The site on the 4'-phosphopantetheinyl transferase AcpT mixes nonpolar side chains with proline-bearing loops and acidic residues. A nanobody binding here has to cover greasy surface without stranding the polar groups around it. All structures and effects on binding below are computational calls, based on how a predictive model judges the interface, and none is measured.

Target: MYQVLLGKISSLSTDQWAQALSQYAPQGAQRARWLAGRGLLSRVLAPQPLPEIVYREQGKPVFADEYPLWFSVSHSEDDIALIISDEGDVGCSLEHIRPQENWPTLANAVFSNAEHDALEKETSENKLSTFWRIWTLKKAILKQRGGHSWQMVSIDSSAALHSTSQCRTGLLSLAVCTTTPFEITASLIHSVHAELAEK

Starting nanobody, numbered sequentially: QVQLQESGGGLVQAGGSLRLSCAASGSISSGHMLTWYRQAPGKQREWVATMHRNGRIYYASSVEGRFTLSRDNAKNTVYLQMNSLKPEDTAVYYCNLMERFQWYWGQGTQVTVSS

The predicted pose of the binder on its target:
């Protein structure tokens, strides 16, 4: 089973779950996104405390002691997504679909031949959104594996159709990579707010 | 609507054994996880062991090799066999069922291990 949550870092980093973790949070620029991500996990597991989180060799955070839930967190600007599962390793990637002047250079550096073919088939108007879709899918696969960003060149999203899914919600591209088949849709995303007074 | 009842707690000497039971009643799907947690005085509740819905059993490192989960499907009951008990195992033990990220708790059973 899979649960996908989406929310705002600026909102979630100050809610009750995030504040309960404040003494463990890093200082500086990463603090708010760390609090929002850990707070989302704590919220899903409430009322029990958040299990200890440790890091695999290449930096993927996981629950310690083989606690049998799997998660992945991704952020873009003020948006943050969480996928959680009881079925095995997961990855998620969240990106704003935005103008990117150097996207052809990025694609040349990391896309497979099949991924380049997908770009070439698109009209000029669709190439940017297709770039972001492929980029988001590749990052979700990387996140599931727990790999470093330089390993993007070794990932082919066209070869992972049974383990990946992507959807667009507003200006966001959200992709997941899962151990069992799961199709993400905008209706399956749980929007999370700090309080009901939010407008 | 799931109801959980723990039993089998008590006082035991260090090195002794106890078997806890968690009897589940109500509407239960086959897609649930059944977990034991424990809470020692002044500490947060900690994970002990899970019978996962895929049939695999997971143990916390502090109890692995000493504690064993088993299930009697006919009685809809899960057992936690606790061997080689230590004073550090003294806690209230809680049975928990998770289905679709909804959590159901029992009332707990006290285990006390004397030195």
């Amino acid at each position: 089973m899979y649960q996908v949550l989406l929310g705002k870092i600026s909102s979630l980093s100050t809610d009750q779950w995030a504040q309960a973790l404040s003494q463990y949070a890093p200082q500086g620029a990463q603090r708010a996104r760390w609090l929002a991500g850990r707070g989302l996990l704590s919220r899903v597991l409430a009322p029990q405390p958040l299990p200890e989180i440790v890091y695999r060799e290449q930096g993927k955070p996981v629950f310690a002691d083989e606690y049998p839930l799997w998660f992945s967190v991704s952020h873009s600007e003020d948006d943050i997504a969480l996928i959680i599962s009881d079925e095995g390793d997961v990855g998620c990637s969240l990106e704003h679909i935005r103008p990117q002047e150097n996207w052809p250079t990025l694609a040349n550096a990391v896309f497979s031949n099949a991924e380049h073919d997908a770009l070439e088939k698109e009209t000029s108007e669709n190439k940017l959104s297709t770039f972001w879709r492929i980029w988001t899918l590749k990052k979700a696969i990387l996140k599931q594996r727990g790999g470093h960003s330089w390993q993007m060149v070794s990932i082919d999203s066209s070869a992972a159709l049974h383990s990946t899914s992507q959807c667009r919600t507003g200006l966001l591209s959200l992709a997941v990579c899962t151990t069992t088949p799961f199709e993400i849709t905008a209706s399956l995303i749980h929007s999370v707010h700090a309080e009901l007074a939010e407008k | 609507q799931v109801q959980l009842q723990e039993s089998g707690g008590g006082l035991v000497q260090a090195g002794g054994s106890l078997r806890l039971s968690c009897a589940a009643s109500g509407s239960i799907s086959s897609g649930h996880m059944l977990t034991w947690y424990r809470q020692a005085p002044g500490k947060q509740r900690e994970w002990v062991a899970t019978m996962h819905r895929n049939g695999r059993i997971y143990y916390a490192s502090s109890v692995e090799g000493r504690f064993t989960l088993s299930r009697d499907n006919a009685k809809n009951t899960v057992y936690l066999q606790m061997n080689s008990l230590k004073p550090e195992d003294t806690a209230v033990y809680y049975c928990n069922l998770m289905e679709r990220f909804q959590w159901y708790w029992g009332q707990g059973t006290q285990v006390t291990v004397s030195s």

At the outset, the binder's CDR3 lies against the target's N-terminus, a helix (V44, L45) and a strand (I84, S85). CDR2 and the framework meet the target's D65–L69 loop, and CDR2 also reaches D86. Mutations always refer to the binder, and each trial is compared with the parent, the best design so far.

## Trial 1: M98V and F101L

Both mutations fall in CDR3, where M98 grazes the target's L69 and D86 and F101 rests against M1, Q3, V44, I84 and S85. The pair is predicted to impair binding severely. No reliable pose emerges. Leucine may be too small to replace the ring, though M98V could also contribute.

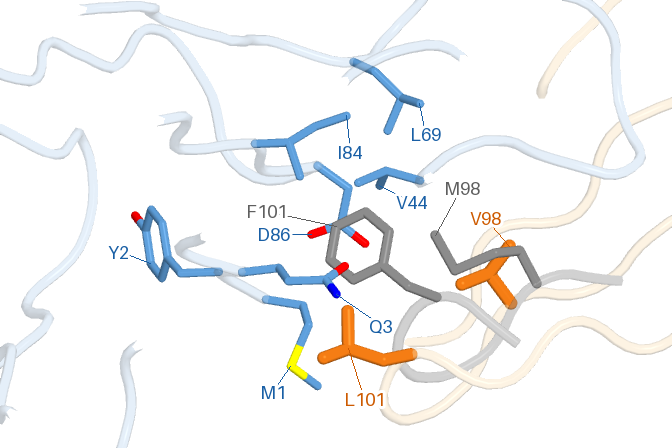
F101L and M98V near target M1, V44, I84 and D86, with old side chains gray, new ones orange and target residues blue. In every panel, a dashed line is a polar contact in that particular model; the text follows the consensus of the predictions, so the two can differ.

## Trial 2: Y59I, R100H and F101N

Y59 in CDR2 brushes the target's D65, while R100 and F101 both touch M1. Together the mutations are predicted to be strongly deleterious. The model cannot place the binder with confidence. A small amide seems a poor partner for the target's V44 and I84, but its effect is not isolated.

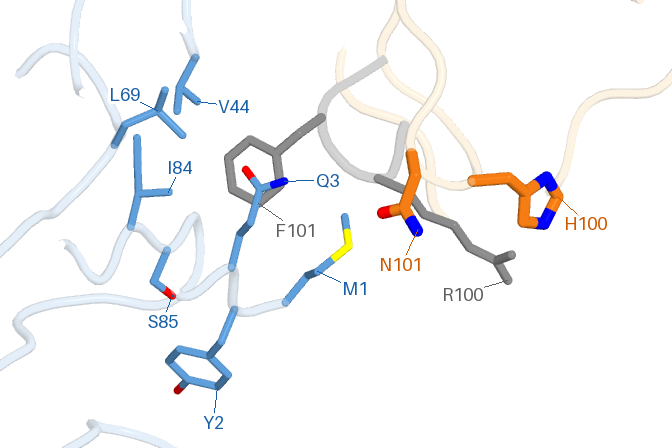
F101N and R100H laid onto the parent's pose, near target M1, V44 and I84.

## Trial 3: F101E

This time only the phenyl ring against the target's M1, V44 and I84 changes. Glutamate is predicted to impair binding greatly. The pose becomes uncertain, probably because a carboxylate pays dearly to shed water among nonpolar neighbors.

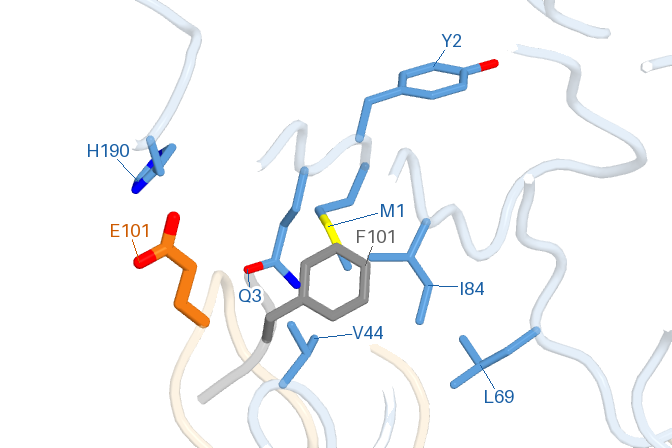
F101E among target M1, Q3, V44 and I84.

## Trial 4: R100G and F101N

These mutations replace adjacent CDR3 residues that share the target's M1. The predicted effect is highly deleterious, and no dependable complex forms. Both remove contact surface, and glycine may also loosen the loop.

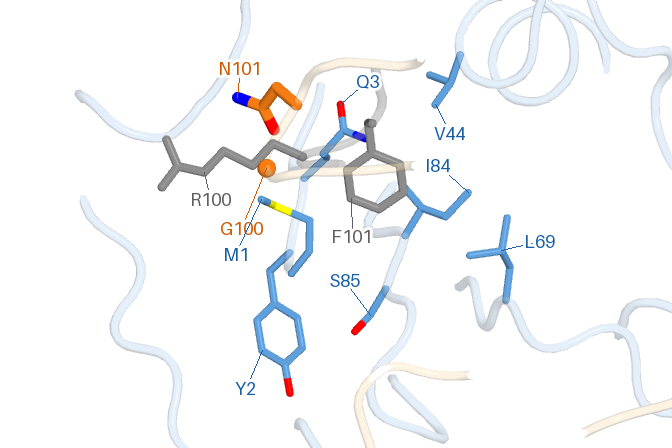
R100G and F101N near target M1, Y2, V44 and I84.

## Trial 5: F101T

Threonine replaces the ring that spans the target's N-terminus, helix and strand. It is predicted to impair binding sharply, leaving the placement unresolved. A short, branched side chain presumably cannot bridge those elements even though it is uncharged.

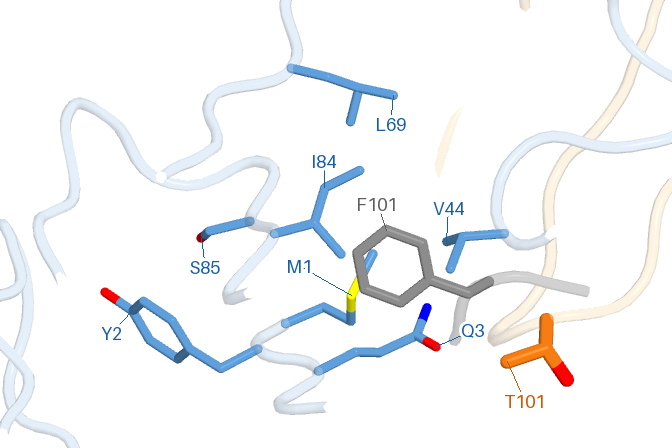
F101T beside target M1, V44, I84 and S85.

## Trial 6: H32N, H52L and Y59S

H32 in CDR1 has no stable target contact. In CDR2, H52 hydrogen-bonds to the target's D86 backbone and Y59 skims D65. The combination is predicted to improve binding and becomes the parent.

L52 now lies against the target's P68 and W70, N32 lightly touches M1 and D86, and S59 stays at the edge of D65. The binder's F101 gains Y2 but loses S85, its W47 leaves E66, and its R53 gives up a salt bridge to D86. Leucine against proline and indole plausibly outweighs the lost polar contacts, although no mutation earns the credit alone.

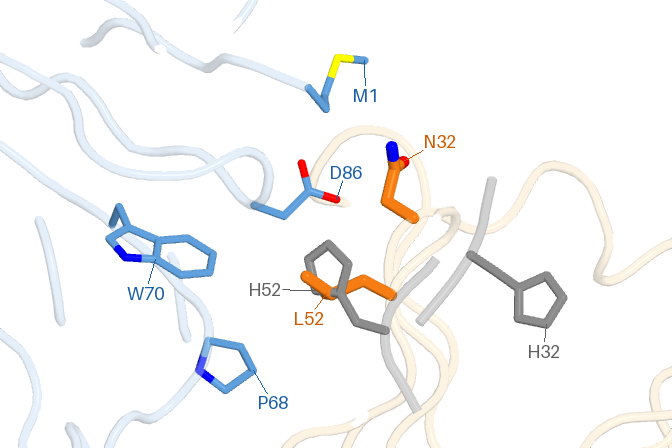
H52L and H32N with target M1, P68, W70 and D86.

## Trial 7: M33L, Y58W and R100W

The binder's M33, Y58 and R100 contact the target's L69, P68 and M1, respectively. Changing them together is predicted to be very deleterious. There is no credible pose to inspect; the added indoles may crowd the interface.

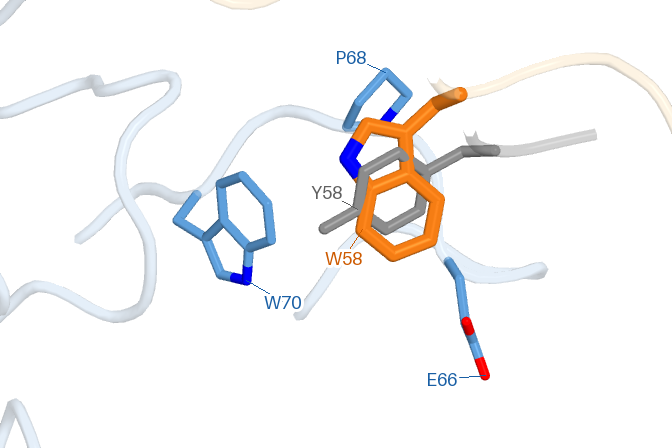
Y58W beside target E66, P68 and W70.

## Trial 8: Y58P

Y58 in CDR2 lays its ring against the target's P68. Proline is predicted to impair binding drastically, and the binder finds no settled position. Besides removing the ring, proline removes a backbone NH and may distort the binder's strand.

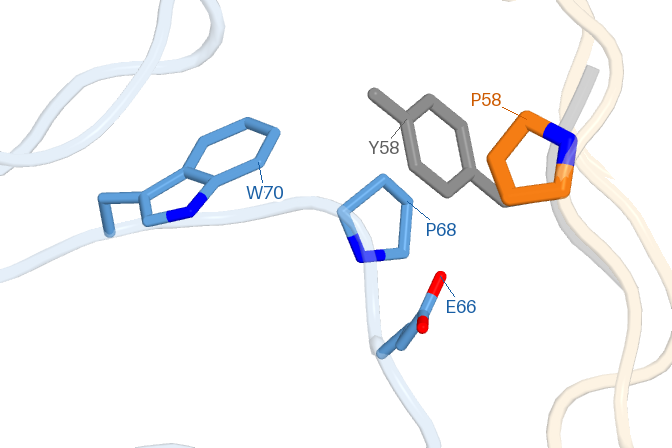
Y58P near target E66, P68 and W70.

## Trial 9: Y58M

A flexible thioether replaces the same ring on the target's P68. The mutation is predicted to be deleterious.

M58 reaches the target's E66, P68 and W70, and the binder's R53 regains its salt bridge to D86. However, L52 comes away from P68 and W70, and F101 from V44. Tyrosine may therefore help seat the neighboring contacts in a way methionine cannot.

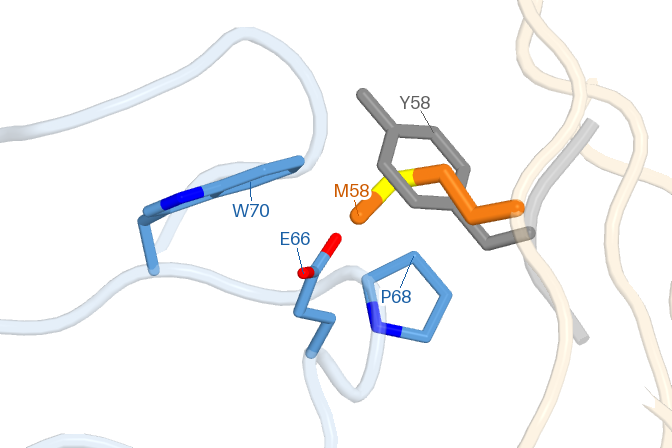
Y58M against target E66, P68 and W70.

## Trial 10: F101Y

This adds a hydroxyl to the ring touching the target's M1, Y2, Q3, V44 and I84. It is predicted to impair binding severely, with no trustworthy pose. Aromaticity alone seems insufficient: the hydroxyl may lack room or a hydrogen-bond partner.

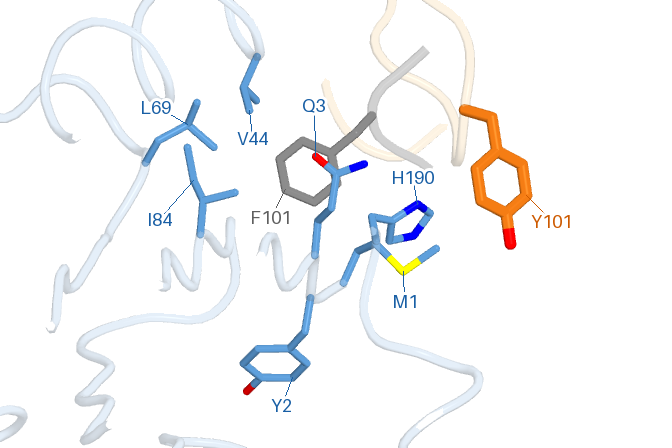
F101Y laid onto the parent's pose, near target M1, Y2, V44 and I84.

## Trial 11: L52M, Y58L and R100S

L52 contacts the target's P68 and W70, Y58 shares P68, and R100 leans on M1. The set is predicted to be strongly deleterious.

M52 keeps both partners and adds D86, and L58 still meets P68, but S100 only grazes M1 and the binder's Y37 loses Q48. The R53 salt bridge to D86 returns without rescuing the design. These modest shifts do not fully explain so large a drop.

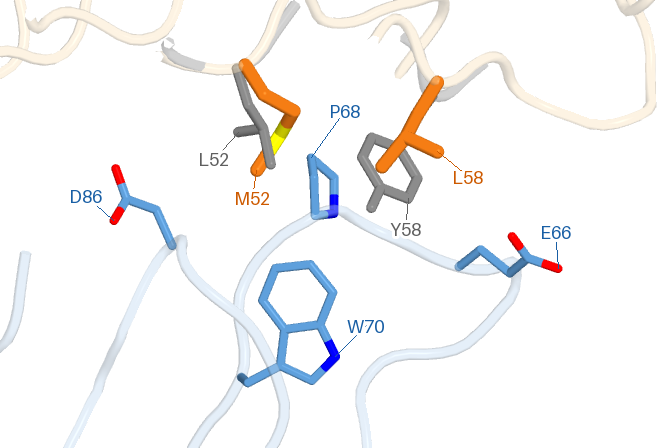
L52M and Y58L with target E66, P68, W70 and D86.

## Trial 12: E99Q and F101W

E99 in CDR3 makes no persistent target contact, while F101 sits against M1, Y2, Q3, V44 and I84. The pair is predicted to be beneficial and is carried forward.

W101 keeps those partners and extends to the target's L69 and S85; Q99 stays out of contact. The indole probably fills this hollow more completely, without tyrosine's projecting hydroxyl. Removing a negative charge near an acidic surface could also help, and the two effects are not separated.

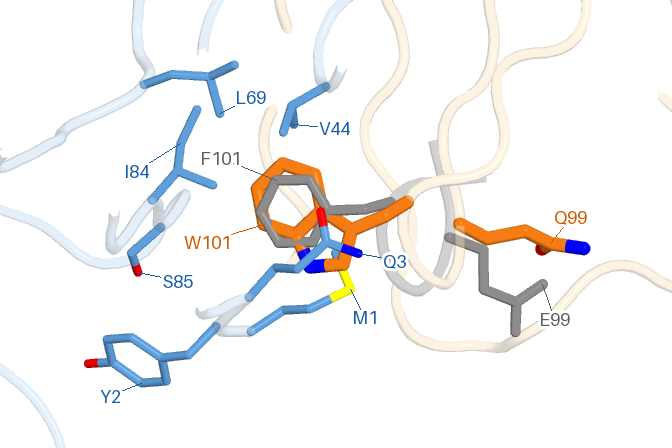
F101W and E99Q, with target M1, Y2, V44, L69, I84 and S85.

## Trial 13: S59Y

This restores the original tyrosine where S59 brushes the target's D65. The reversion is predicted to be neutral, so the parent keeps serine. Tyrosine makes the same glancing contact, suggesting that the gain in trial 6 came from positions 32, 52 or both.

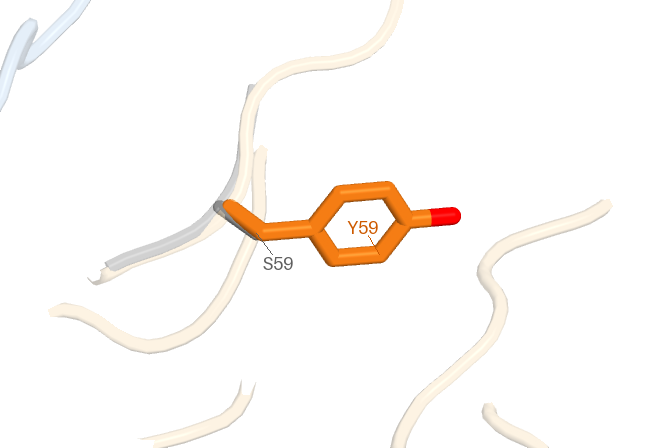
S59Y, with no target residue close enough to be drawn.

## Trial 14: Y58H and W103M

Y58 now touches the target's P68 and W70. W103 in CDR3 hydrogen-bonds to the target's V44 backbone and lies along L45 and Q48. The mutations are predicted to impair binding heavily, and the pose is lost. Methionine cannot supply the indole's hydrogen bond and histidine offers less nonpolar surface, so either could be responsible.

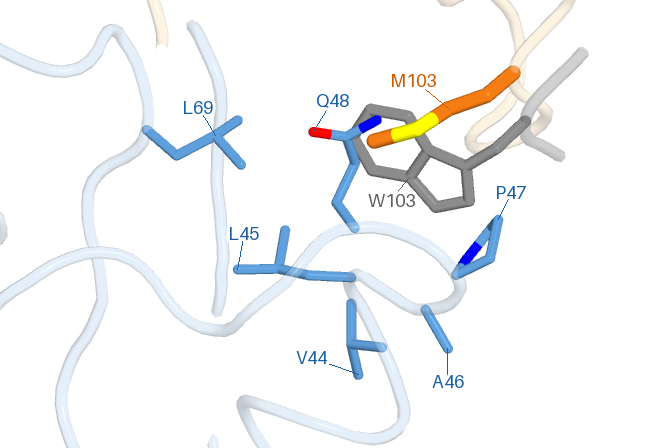
W103M beside target V44, L45, Q48 and L69.

## Trial 15: G31A

G31 in CDR1 has no steady contact with the target. Alanine is predicted to improve binding and joins the parent. It makes no steady contact either, so the interface does not explain the gain; restricting the loop's flexibility is one possibility.

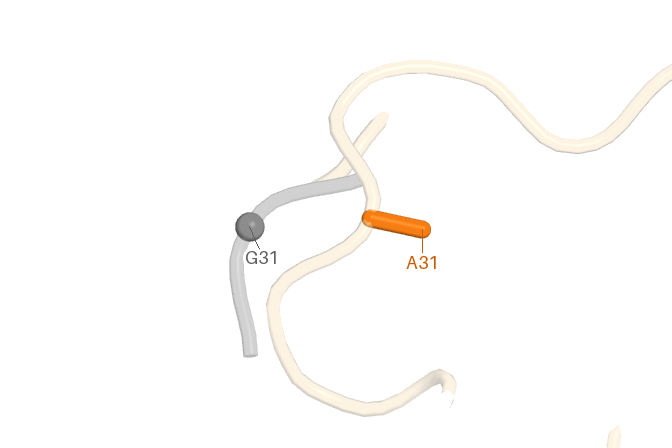
G31A, with the old binder laid onto the new pose and no target residue close enough to be drawn.

## Trial 16: L52F and Y58F

L52 and Y58 both rest on the target's P68 and W70. The double phenylalanine is predicted to be highly deleterious.

The binder shifts: both rings meet the target's Y67 and P68, F52 adds L69, and neither holds W70. In the framework, Y37 trades its hydrogen bond to Y67 for one to the Q48 backbone, and W47 leaves D65 and Y67 for P49. Extra bulk at 52 or the missing hydroxyl at 58 may upset the fit.

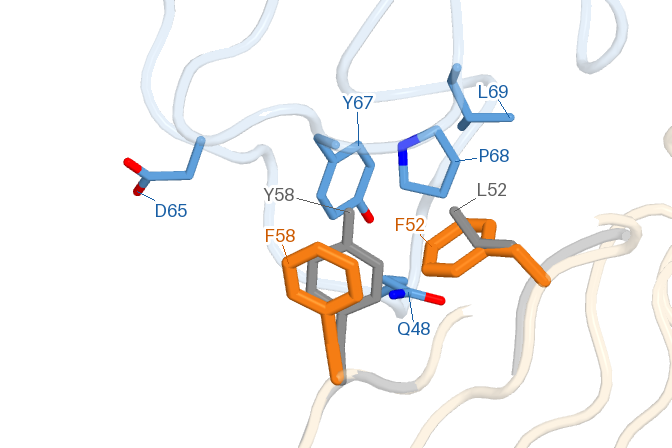
L52F and Y58F near target Y67, P68 and L69, with the old binder laid onto the new pose.

## What the target wants

The best design comes from trial 15 and carries G31A, H32N, H52L, Y59S, E99Q and F101W. Its modelled interface is confident, and it is predicted to bind far better than the start.

Final nanobody: QVQLQESGGGLVQAGGSLRLSCAASGSISSANMLTWYRQAPGKQREWVATMLRNGRIYSASSVEGRFTLSRDNAKNTVYLQMNSLKPEDTAVYYCNLMQRWQWYWGQGTQVTVSS

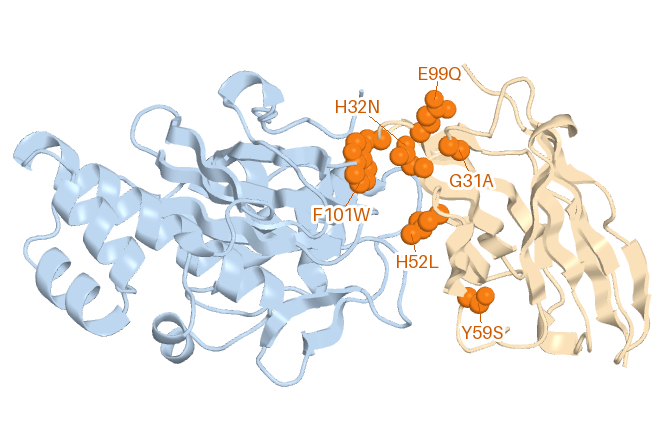
The final complex, with the target pale blue, the binder pale orange and side chains that differ from the start as orange spheres.

The predictions favor a large, mostly nonpolar ring at binder position 101, against the target's N-terminus, V44, L69 and I84. Tryptophan features in the best design and phenylalanine is workable, whereas every variant with a smaller residue, a charge or tyrosine there fares badly. Over the target's P68 and W70, they favor leucine at 52 beside tyrosine at 58; no replacement of Y58 succeeds, alone or in combination.

Hydrogen bonds surround these patches, from binder W103 to the target's V44 backbone, Y37 to Y67, S61 to D65 and N32 to D86. These are worth preserving, as is R100 against M1, though none is tested alone. Position 59 accepts serine or tyrosine, and alanine is preferred to glycine at 31. The predictions give no reason to chase a salt bridge to D86 at the expense of the nonpolar fit.